# A nanobody against the helical face of VapC

The chemical problem here is a mixed surface. The target offers two stretches of helix whose exposed side chains are largely greasy, but acidic, basic and amide groups sit among them, and a loop edge adds exposed backbone. A binder has to cover the greasy patches without stranding the polar groups.

The target is ribonuclease VapC from Nevskiaceae; VapC proteins are typically the toxin half of toxin-antitoxin pairs. The binder is a nanobody, and both chains are numbered sequentially from their first residue.

Target sequence: MKYLLDSNIVVAAIKGRLPVAVRLSSMRPGDIAVPIIAKMEAEMALRADTRAQNRYGKLLREFFANVRVLDFGAAEAQHAITLGGYQRQGGGAPMDNYNLLVAATALAHQLVLVTDDTLAFADVPGLDVENWLRAAV

Starting nanobody: QVQLQESGGGLVQAGGSLRLSCAASGSGPTIIFAGWYRQAPGKQREFVAISTLEGPEYAGSVKGRFTISRDNAKNTVYLQMNSLEPEDTAVYYCNVLSAVSSYWGQGTQVTVSA

Here is the predicted structure of the unmutated complex.
Amino acid sequence: MKYLLDSNIVVAAIKGRLPVAVRLSSMRPGDIAVPIIAKMEAEMALRADTRAQNRYGKLLREFFANVRVLDFGAAEAQHAITLGGYQRQGGGAPMDNYNLLVAATALAHQLVLVTDDTLAFADVPGLDVENWLRAAV
Amino acid sequence: QVQLQESGGGLVQAGGSLRLSCAASGSGPTIIFAGWYRQAPGKQREFVAISTLEGPEYAGSVKGRFTISRDNAKNTVYLQMNSLEPEDTAVYYCNVLSAVSSYWGQGTQVTVSA
Repeated sequence: MKYLLDSNIVVAAIKGRLPVAVRLSSMRPGDIAVPIIAKMEAEMALRADTRAQNRYGKLLREFFANVRVLDFGAAEAQHAITLGGYQRQGGGAPMDNYNLLVAATALAHQLVLVTDDTLAFADVPGLDVENWLRAAV
Repeated sequence: QVQLQESGGGLVQAGGSLRLSCAASGSGPTIIFAGWYRQAPGKQREFVAISTLEGPEYAGSVKGRFTISRDNAKNTVYLQMNSLEPEDTAVYYCNVLSAVSSYWGQGTQVTVSA
């Protein structure tokens, strides 16, 4: 595993957005993981929109059935505790709760976080972040 | 596993046309996207065209000359190549994404003579 995909990148992948499709074309199945938080966000958004569910629902379910989904357990929680403490002590900008849990998952597994929302993660120490939607084709 | 077989390559004069086919076989999740890449001698493999649920997209160098299409009943993707130029000479590779897995064909040679 090398990369942890945020929900906005998973959605871009199932839509076939070109910069993401090009990156995925060169990867092995074992290179990719998704945090359960990102799966939760993507599925919640789908259930709120009947047109999106009809168009993308099967593809999204098959994507999650065939990718490593990383649970949020004790190890990830410890990283979230450490990062939250750093932020409460004035280290970096505060994060919303979902982004904090995603960052903690990436840190716990030493993965590169792939997201279109790079500013949300800019102040996380030790976190490598890439934006595949902004990559050259 | 998904297996891909390209066909339709060959030798053609400049200004001519070819139609490439890529037939997918085997079992697996639904194909999210299917597309074509090419590699000329001494160059890196480059994107040509992709077919997705949101429609086709093309590399700037082939836009207006090439058309990608897909027959889901036959599990086949096509590349219609018109107004071929010598610079289009390359091995053309079919690529599909099925869930998170990327699959490649063996390639088909396209040679465009002046």

Everything below is computed, not measured: the structures are predicted, and each verdict rests on a model's score for the interface, not on a binding experiment.

## The starting interface

In the starting model, CDR1 lies against the target's Glu62 and Leu59, with binder Phe33 reaching target Gly16 and Ala21. CDR2 covers target Lys15, Gly16, Tyr56 and Leu59. CDR3 runs from target Leu24 and Ser25 to Phe63, Asn66 and Val67. Framework residues Phe47 and Trp104 add contacts to target Leu18 and Ser25. This nanobody is the first reference.

## CDR1 and CDR3 along the Glu62 helix

Round 1 is Thr30 to Ser, in CDR1. Thr30 lies against target Leu59 and hydrogen-bonds to target Glu62 through both its backbone and its side chain. The Thr30 to Ser variant is a predicted keeper: it is expected to bind the target better, and it becomes the reference. Ser30 retains both hydrogen bonds but gives up the Leu59 contact. The contacts alone don't explain the gain; perhaps the smaller hydroxyl side chain simply fits more easily.

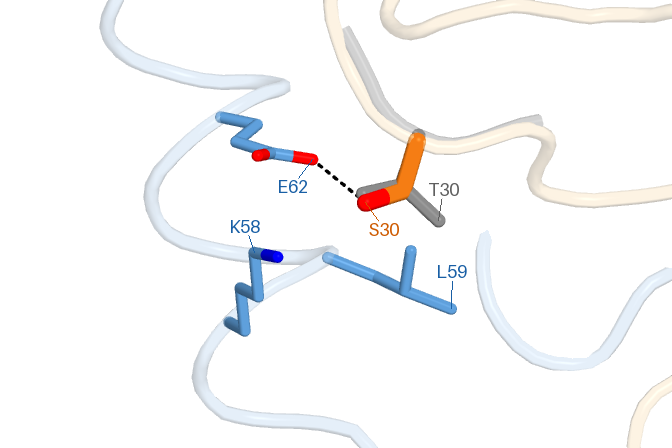
Thr30 to Ser in the binder, with the old side chain gray, the new one orange, and target residues Lys58, Leu59 and Glu62 blue. Throughout, dashed lines are the polar contacts of just the one model drawn; some don't hold up in repeat predictions, and the text doesn't count them.

Round 2 combines Pro29 to Gly in CDR1 with Asn95 to Thr and Ala99 to Val in CDR3. In the reference, Pro29 rests on target Glu62, Asn95 makes slight contact with target Ser25, and Ala99 sits against target Asn66. Variant Pro29 to Gly, Asn95 to Thr, Ala99 to Val, scored against the target: a large predicted loss in affinity. The reference stays. Gly29 and Thr95 have no steady target contact, while Val99 shifts to target Glu62 and Phe63. Binder Phe33, Glu54 and Val100 each lose a contact too. The three substitutions can't be separated here.

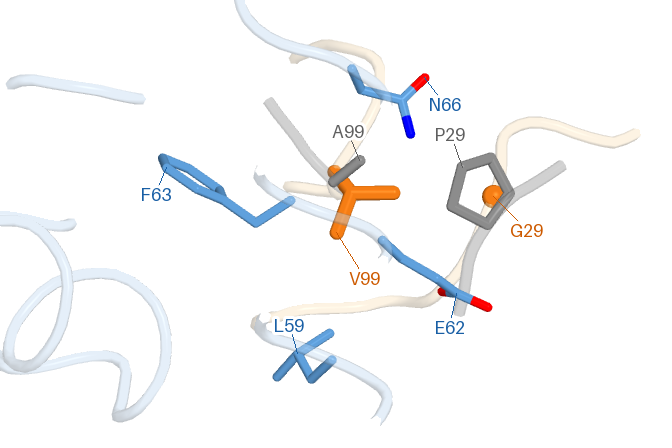
Pro29 to Gly and Ala99 to Val in the binder, near target residues Leu59, Glu62, Phe63 and Asn66.

## The Ser25 edge and the base of CDR2

Round 3 is Ser102 to Leu, in CDR3. The Ser102 side chain hydrogen-bonds to the backbone of target Ser25 and also sits against that residue. If Ser102 to Leu is made, the binder is expected to bind the target much worse, so the reference is unchanged. Leu102 still touches target Ser25, but its hydrogen bond is gone, and so is the one from binder Trp104 to the same backbone. The likely reason is that a greasy side chain cannot replace a hydroxyl's hydrogen bond.

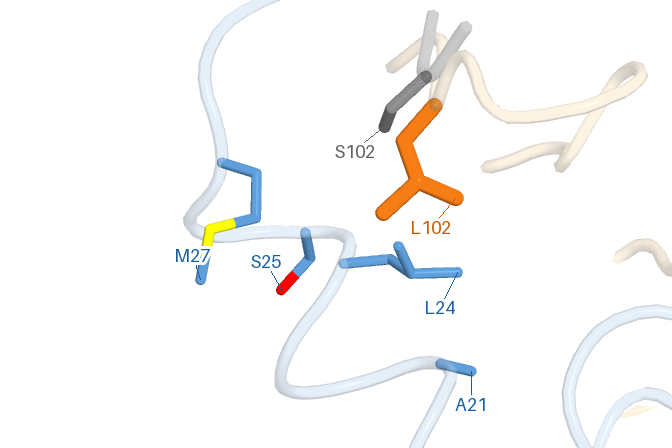
Ser102 to Leu in the binder, near target residues Ala21, Leu24, Ser25 and Met27.

Round 4 is Ile50 to Val, in CDR2. Ile50 only grazes target Gly16, Leu18 and Ala21. For the Ile50 to Val variant, the interface with the target is predicted to bind far worse, and the reference carries on. Val50 keeps just a light touch on target Leu18, and binder Phe33 loses target Gly16. Val is slightly smaller than Ile, so lost greasy coverage may contribute, though such light contacts hardly account for so large a drop.

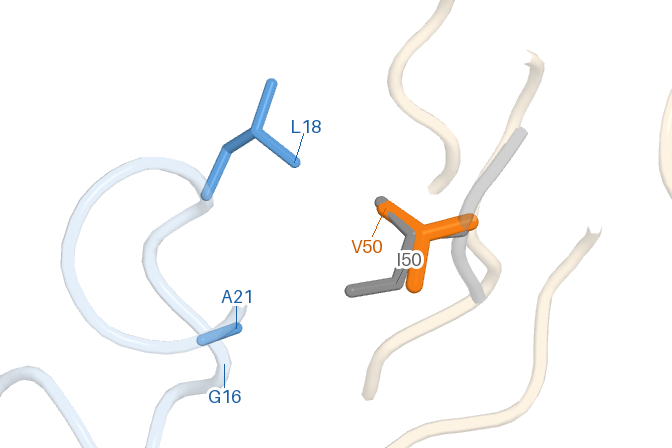
Ile50 to Val in the binder, near target residues Gly16, Leu18 and Ala21.

## CDR3 beside Asn66 and Ser25

Round 5 is Ala99 to Val alone, on a reference that still has Pro29 and Asn95. Ala99 sits against target Asn66. The Ala99 to Val variant is a predicted drop: it is expected to bind the target far worse, and it is not carried forward. Val99 again leaves target Asn66 for Glu62 and Phe63. This substitution is therefore enough by itself for a large predicted loss, though round 2 may include other harm. More contacts do not mean a better fit; the extra bulk may be poorly accommodated.

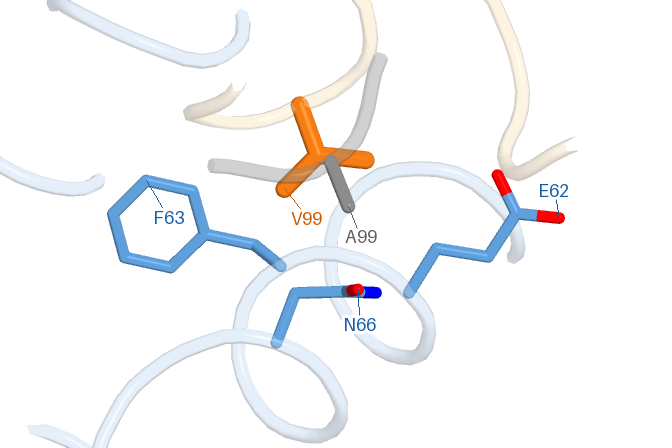
Ala99 to Val in the binder, near target residues Glu62, Phe63 and Asn66.

Round 6 joins Ile32 to Gly and Phe33 to Ile in CDR1 with Ala99 to Asp in CDR3. Ile32 covers target Ile14 and Leu59, Phe33 covers target Gly16 and Ala21, and Ala99 meets target Asn66. Variant Ile32 to Gly, Phe33 to Ile, Ala99 to Asp, scored against the target: a large loss in predicted affinity. The reference holds. The model gives no trustworthy placement for the new residues, so their contacts can't be read. Losing greasy surface and adding a negative charge could both hurt, but the round doesn't apportion blame.

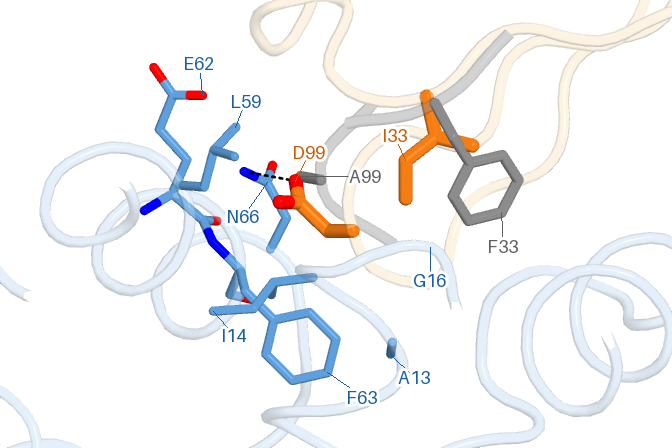
Phe33 to Ile and Ala99 to Asp in the binder, near target residues Ala13, Ile14, Gly16, Leu59, Glu62, Phe63 and Asn66.

Round 7 is Asn95 to Ser, in CDR3. Asn95 makes only slight contact with target Ser25. If Asn95 to Ser is made, the binder is predicted to bind the target much worse; the reference remains in place. With no reliable placement for Ser95, the contacts offer no explanation. Ser is also polar, so polarity alone does not seem to be enough at this position.

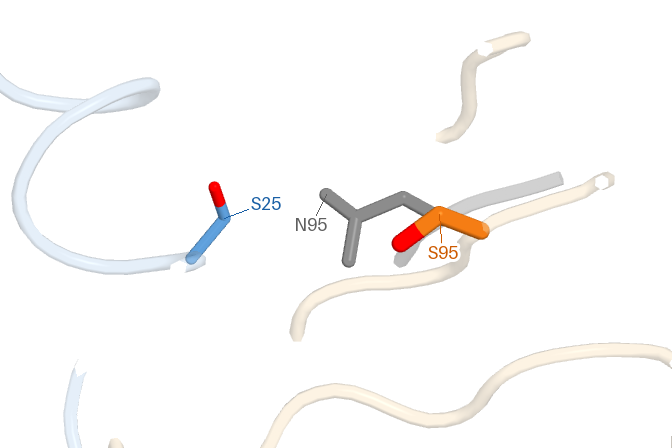
Asn95 to Ser in the binder, near target residue Ser25.

## CDR2 over Arg55, Tyr56 and Leu59

Round 8 is Leu53 to Asp, in CDR2. Leu53 covers target Ile14, Tyr56 and Leu59, and its backbone hydrogen-bonds to target Arg55. For the Leu53 to Asp variant, the interface with the target is expected to bind far worse, and the reference stays. Asp53 forms a salt bridge with target Arg55 and a hydrogen bond to target Tyr56, but loses Ile14 and Leu59. Binder Glu57 also picks up target Leu18. The inference is that the new polar contacts don't repay the lost greasy ones.

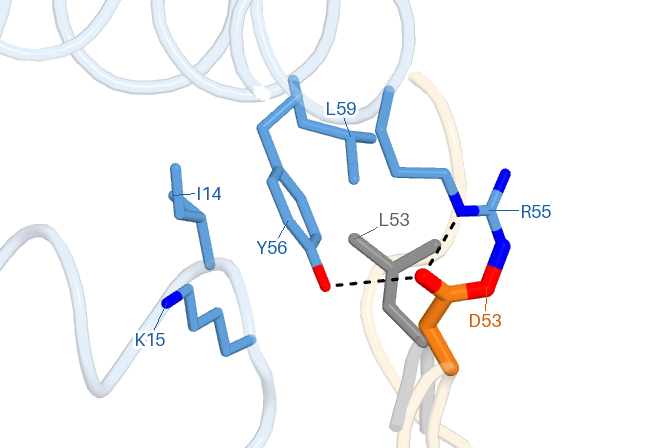
Leu53 to Asp in the binder, near target residues Ile14, Lys15, Arg55, Tyr56 and Leu59.

Round 9 combines Pro29 to Leu in CDR1 with Leu53 to Val and Glu54 to Asp in CDR2. Pro29 rests on target Glu62, Leu53 has the contacts just described, and Glu54 lies along target Lys15. The Pro29 to Leu, Leu53 to Val, Glu54 to Asp variant is a predicted drop: it is expected to bind the target worse, so nothing is carried over. Leu29 has no steady contact, Val53 loses target Ile14, and Asp54 trades Lys15 for Arg55 and Tyr56. Binder Ser30 loses its backbone hydrogen bond to target Glu62. Shorter side chains in CDR2 may reach less well, but the effects are not isolated.

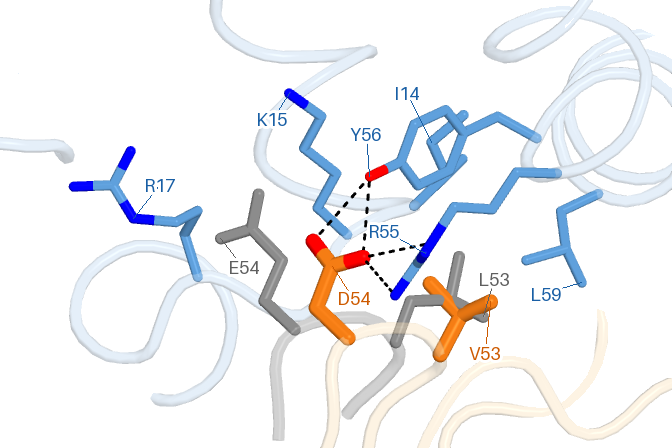
Leu53 to Val and Glu54 to Asp in the binder, near target residues Ile14, Lys15, Arg17, Arg55, Tyr56 and Leu59.

## Asn95 again, and the tip of CDR1

Round 10 is Asn95 to Val, at the CDR3 position that lightly meets target Ser25. Variant Asn95 to Val, scored against the target: a large predicted loss in affinity. The reference is kept. Val95 has no dependable placement either. Neither Ser nor Val carries the amide of Asn, which may be what matters, though the slight original contact doesn't show why.

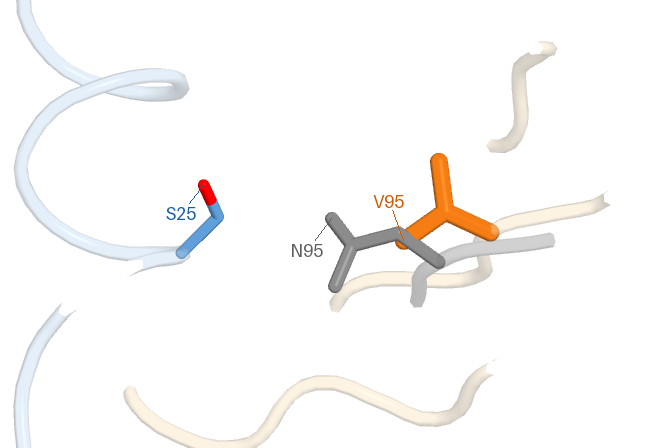
Asn95 to Val in the binder, near target residue Ser25.

Round 11 is Pro29 to Phe, in CDR1, where Pro29 rests on target Glu62. If Pro29 to Phe is made, the binder is expected to bind the target about equally well, and the reference keeps its Pro. Phe29 just grazes target Glu62, while binder Val100 gains target Ile32. A large aromatic ring finds little to hold here, which may be why it changes so little.

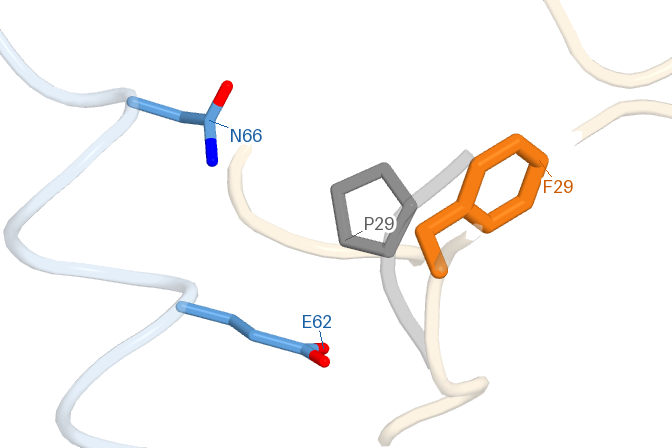
Pro29 to Phe in the binder, near target residues Glu62 and Asn66.

## The Leu24 pocket and CDR1

Round 12 is Leu97 to Phe, in CDR3. Leu97 has only a faint contact with target Leu24. For the Leu97 to Phe variant, the interface with the target is predicted to bind better, and this becomes the reference. Phe97 now sits firmly against target Leu24, and binder Phe33 reaches it as well. A larger aromatic side chain probably covers this greasy spot more fully.

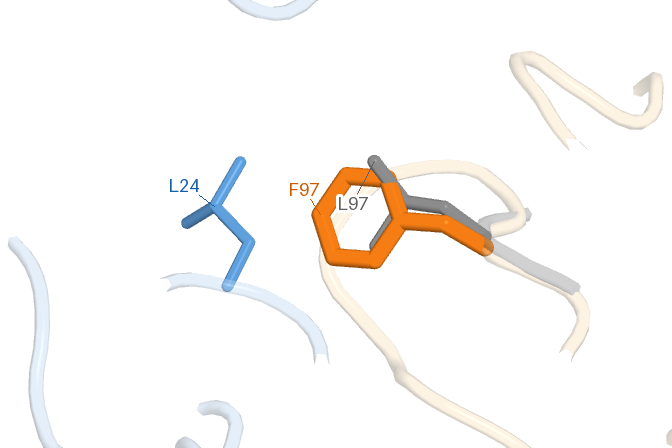
Leu97 to Phe in the binder, near target residue Leu24.

Round 13 combines Ile31 to Pro and Phe33 to Ala in CDR1 with Ser101 to Leu in CDR3. Ile31 grazes target Leu59, Phe33 covers target Gly16, Ala21 and Leu24, and Ser101 grazes target Pro29. The Ile31 to Pro, Phe33 to Ala, Ser101 to Leu variant is a predicted drop, expected to bind the target far worse; the reference stands. Ala33 has no steady contact, and binder Thr52 loses its hydrogen bond to the backbone of target Lys15. Leu101 settles on target Pro29 and binder Ile32 gains Leu59. Losing the Phe33 ring is a plausible cause, but not an isolated one.

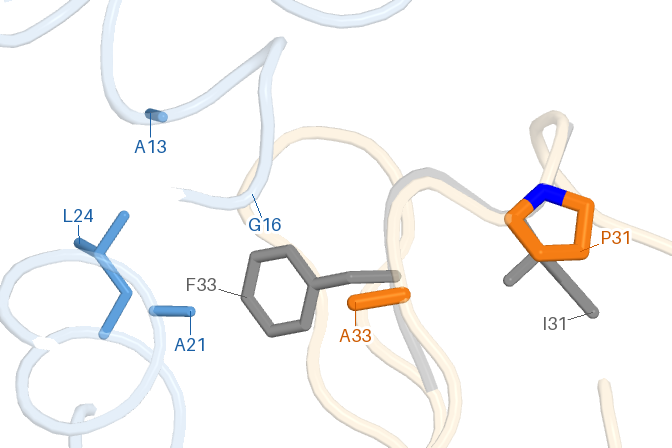
Ile31 to Pro and Phe33 to Ala in the binder, near target residues Ala13, Gly16, Ala21 and Leu24.

## All three loops, then Phe33

Round 14 combines Pro29 to Leu in CDR1, Glu57 to Tyr in CDR2 and Val100 to Ala in CDR3. Pro29 rests on target Glu62, Glu57 grazes target Leu18, and Val100 covers target Phe63, Asn66 and Val67. Variant Pro29 to Leu, Glu57 to Tyr, Val100 to Ala, scored against the target: a predicted gain in affinity. It becomes the reference. Leu29 and Tyr57 lack steady contacts, while Ala100 keeps all three of Val100's. Binder Ser30 now lies against target Glu62 without its hydrogen bonds, Ile32 gains Phe63, and Asn95 sits more firmly on Ser25. No single substitution can claim the gain.

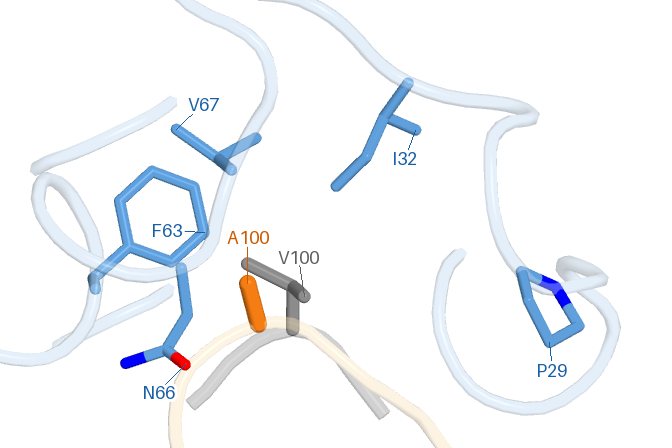
Val100 to Ala in the binder, near target residues Pro29, Ile32, Phe63, Asn66 and Val67.

Round 15 is Phe33 to Leu, in CDR1. Phe33 covers target Ala21 and Leu24. If Phe33 to Leu is made, the binder is predicted to bind the target worse, so the reference is retained. Leu33 keeps target Ala21 but loses Leu24. New contacts from binder Ser30 to Glu62 and Tyr37 to Ser25 don't make up for it. Leu is greasy too, so the larger aromatic ring is probably what suits this spot.

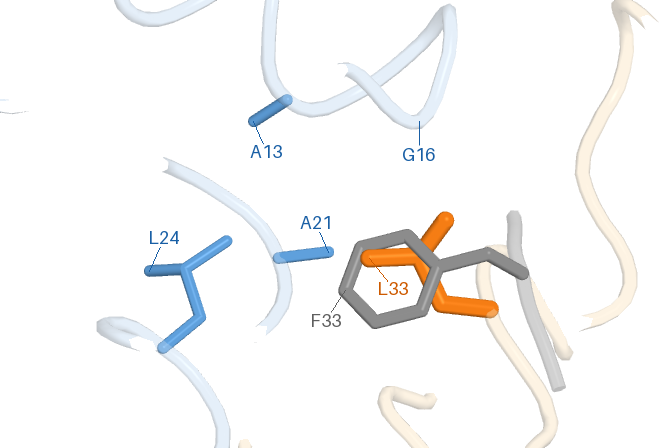
Phe33 to Leu in the binder, near target residues Ala13, Gly16, Ala21 and Leu24.

## The final design

The best design overall is the reference from round 14, carrying Pro29 to Leu, Thr30 to Ser, Glu57 to Tyr, Leu97 to Phe and Val100 to Ala. It is predicted to bind far better than the starting nanobody, and the model places its interface with confidence.

Final nanobody: QVQLQESGGGLVQAGGSLRLSCAASGSGLSIIFAGWYRQAPGKQREFVAISTLEGPYYAGSVKGRFTISRDNAKNTVYLQMNSLEPEDTAVYYCNVFSAASSYWGQGTQVTVSA

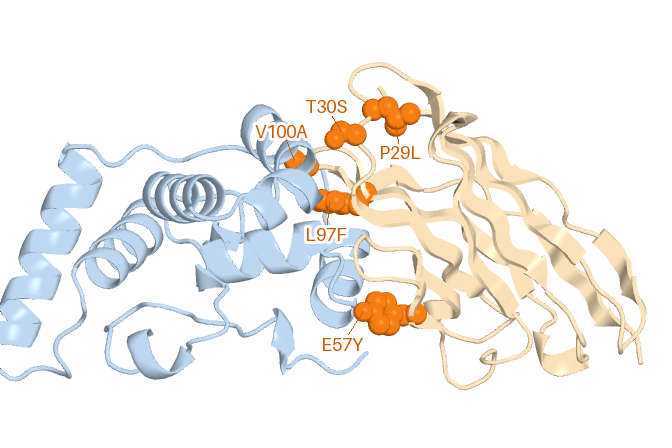
The whole final complex, with the target pale blue, the binder pale orange, and side chains that differ from the start shown as orange spheres.

## What this target wants from a binder

The predictions favor aromatic side chains at binder positions 33 and 97, where they cover target Leu24 and, from Phe33, Ala21. Leu is worse at 33 when tried alone, and the combinations with Ile or Ala there also fare badly.

In CDR2, the predictions favor Leu at 53 and Ile at 50. A charge at 53 is costly even when it pairs with target Arg55; Val at 53 is seen only in a losing combination.

At the Ser25 edge, position 102 needs a side chain that can hydrogen-bond to the target's backbone, as Ser does. Asn is best kept at 95, for reasons the contacts leave open. Position 99 favors small Ala over Val, and Ala at 100 keeps the contacts of Val within a winning combination.

Position 29 is forgiving: Phe changes little, and Leu appears in both a losing and a winning combination. Ser is favored at 30. Above all, the predictions advise against trading well-placed greasy contacts for new polar ones, or judging a substitution by how many contacts it adds.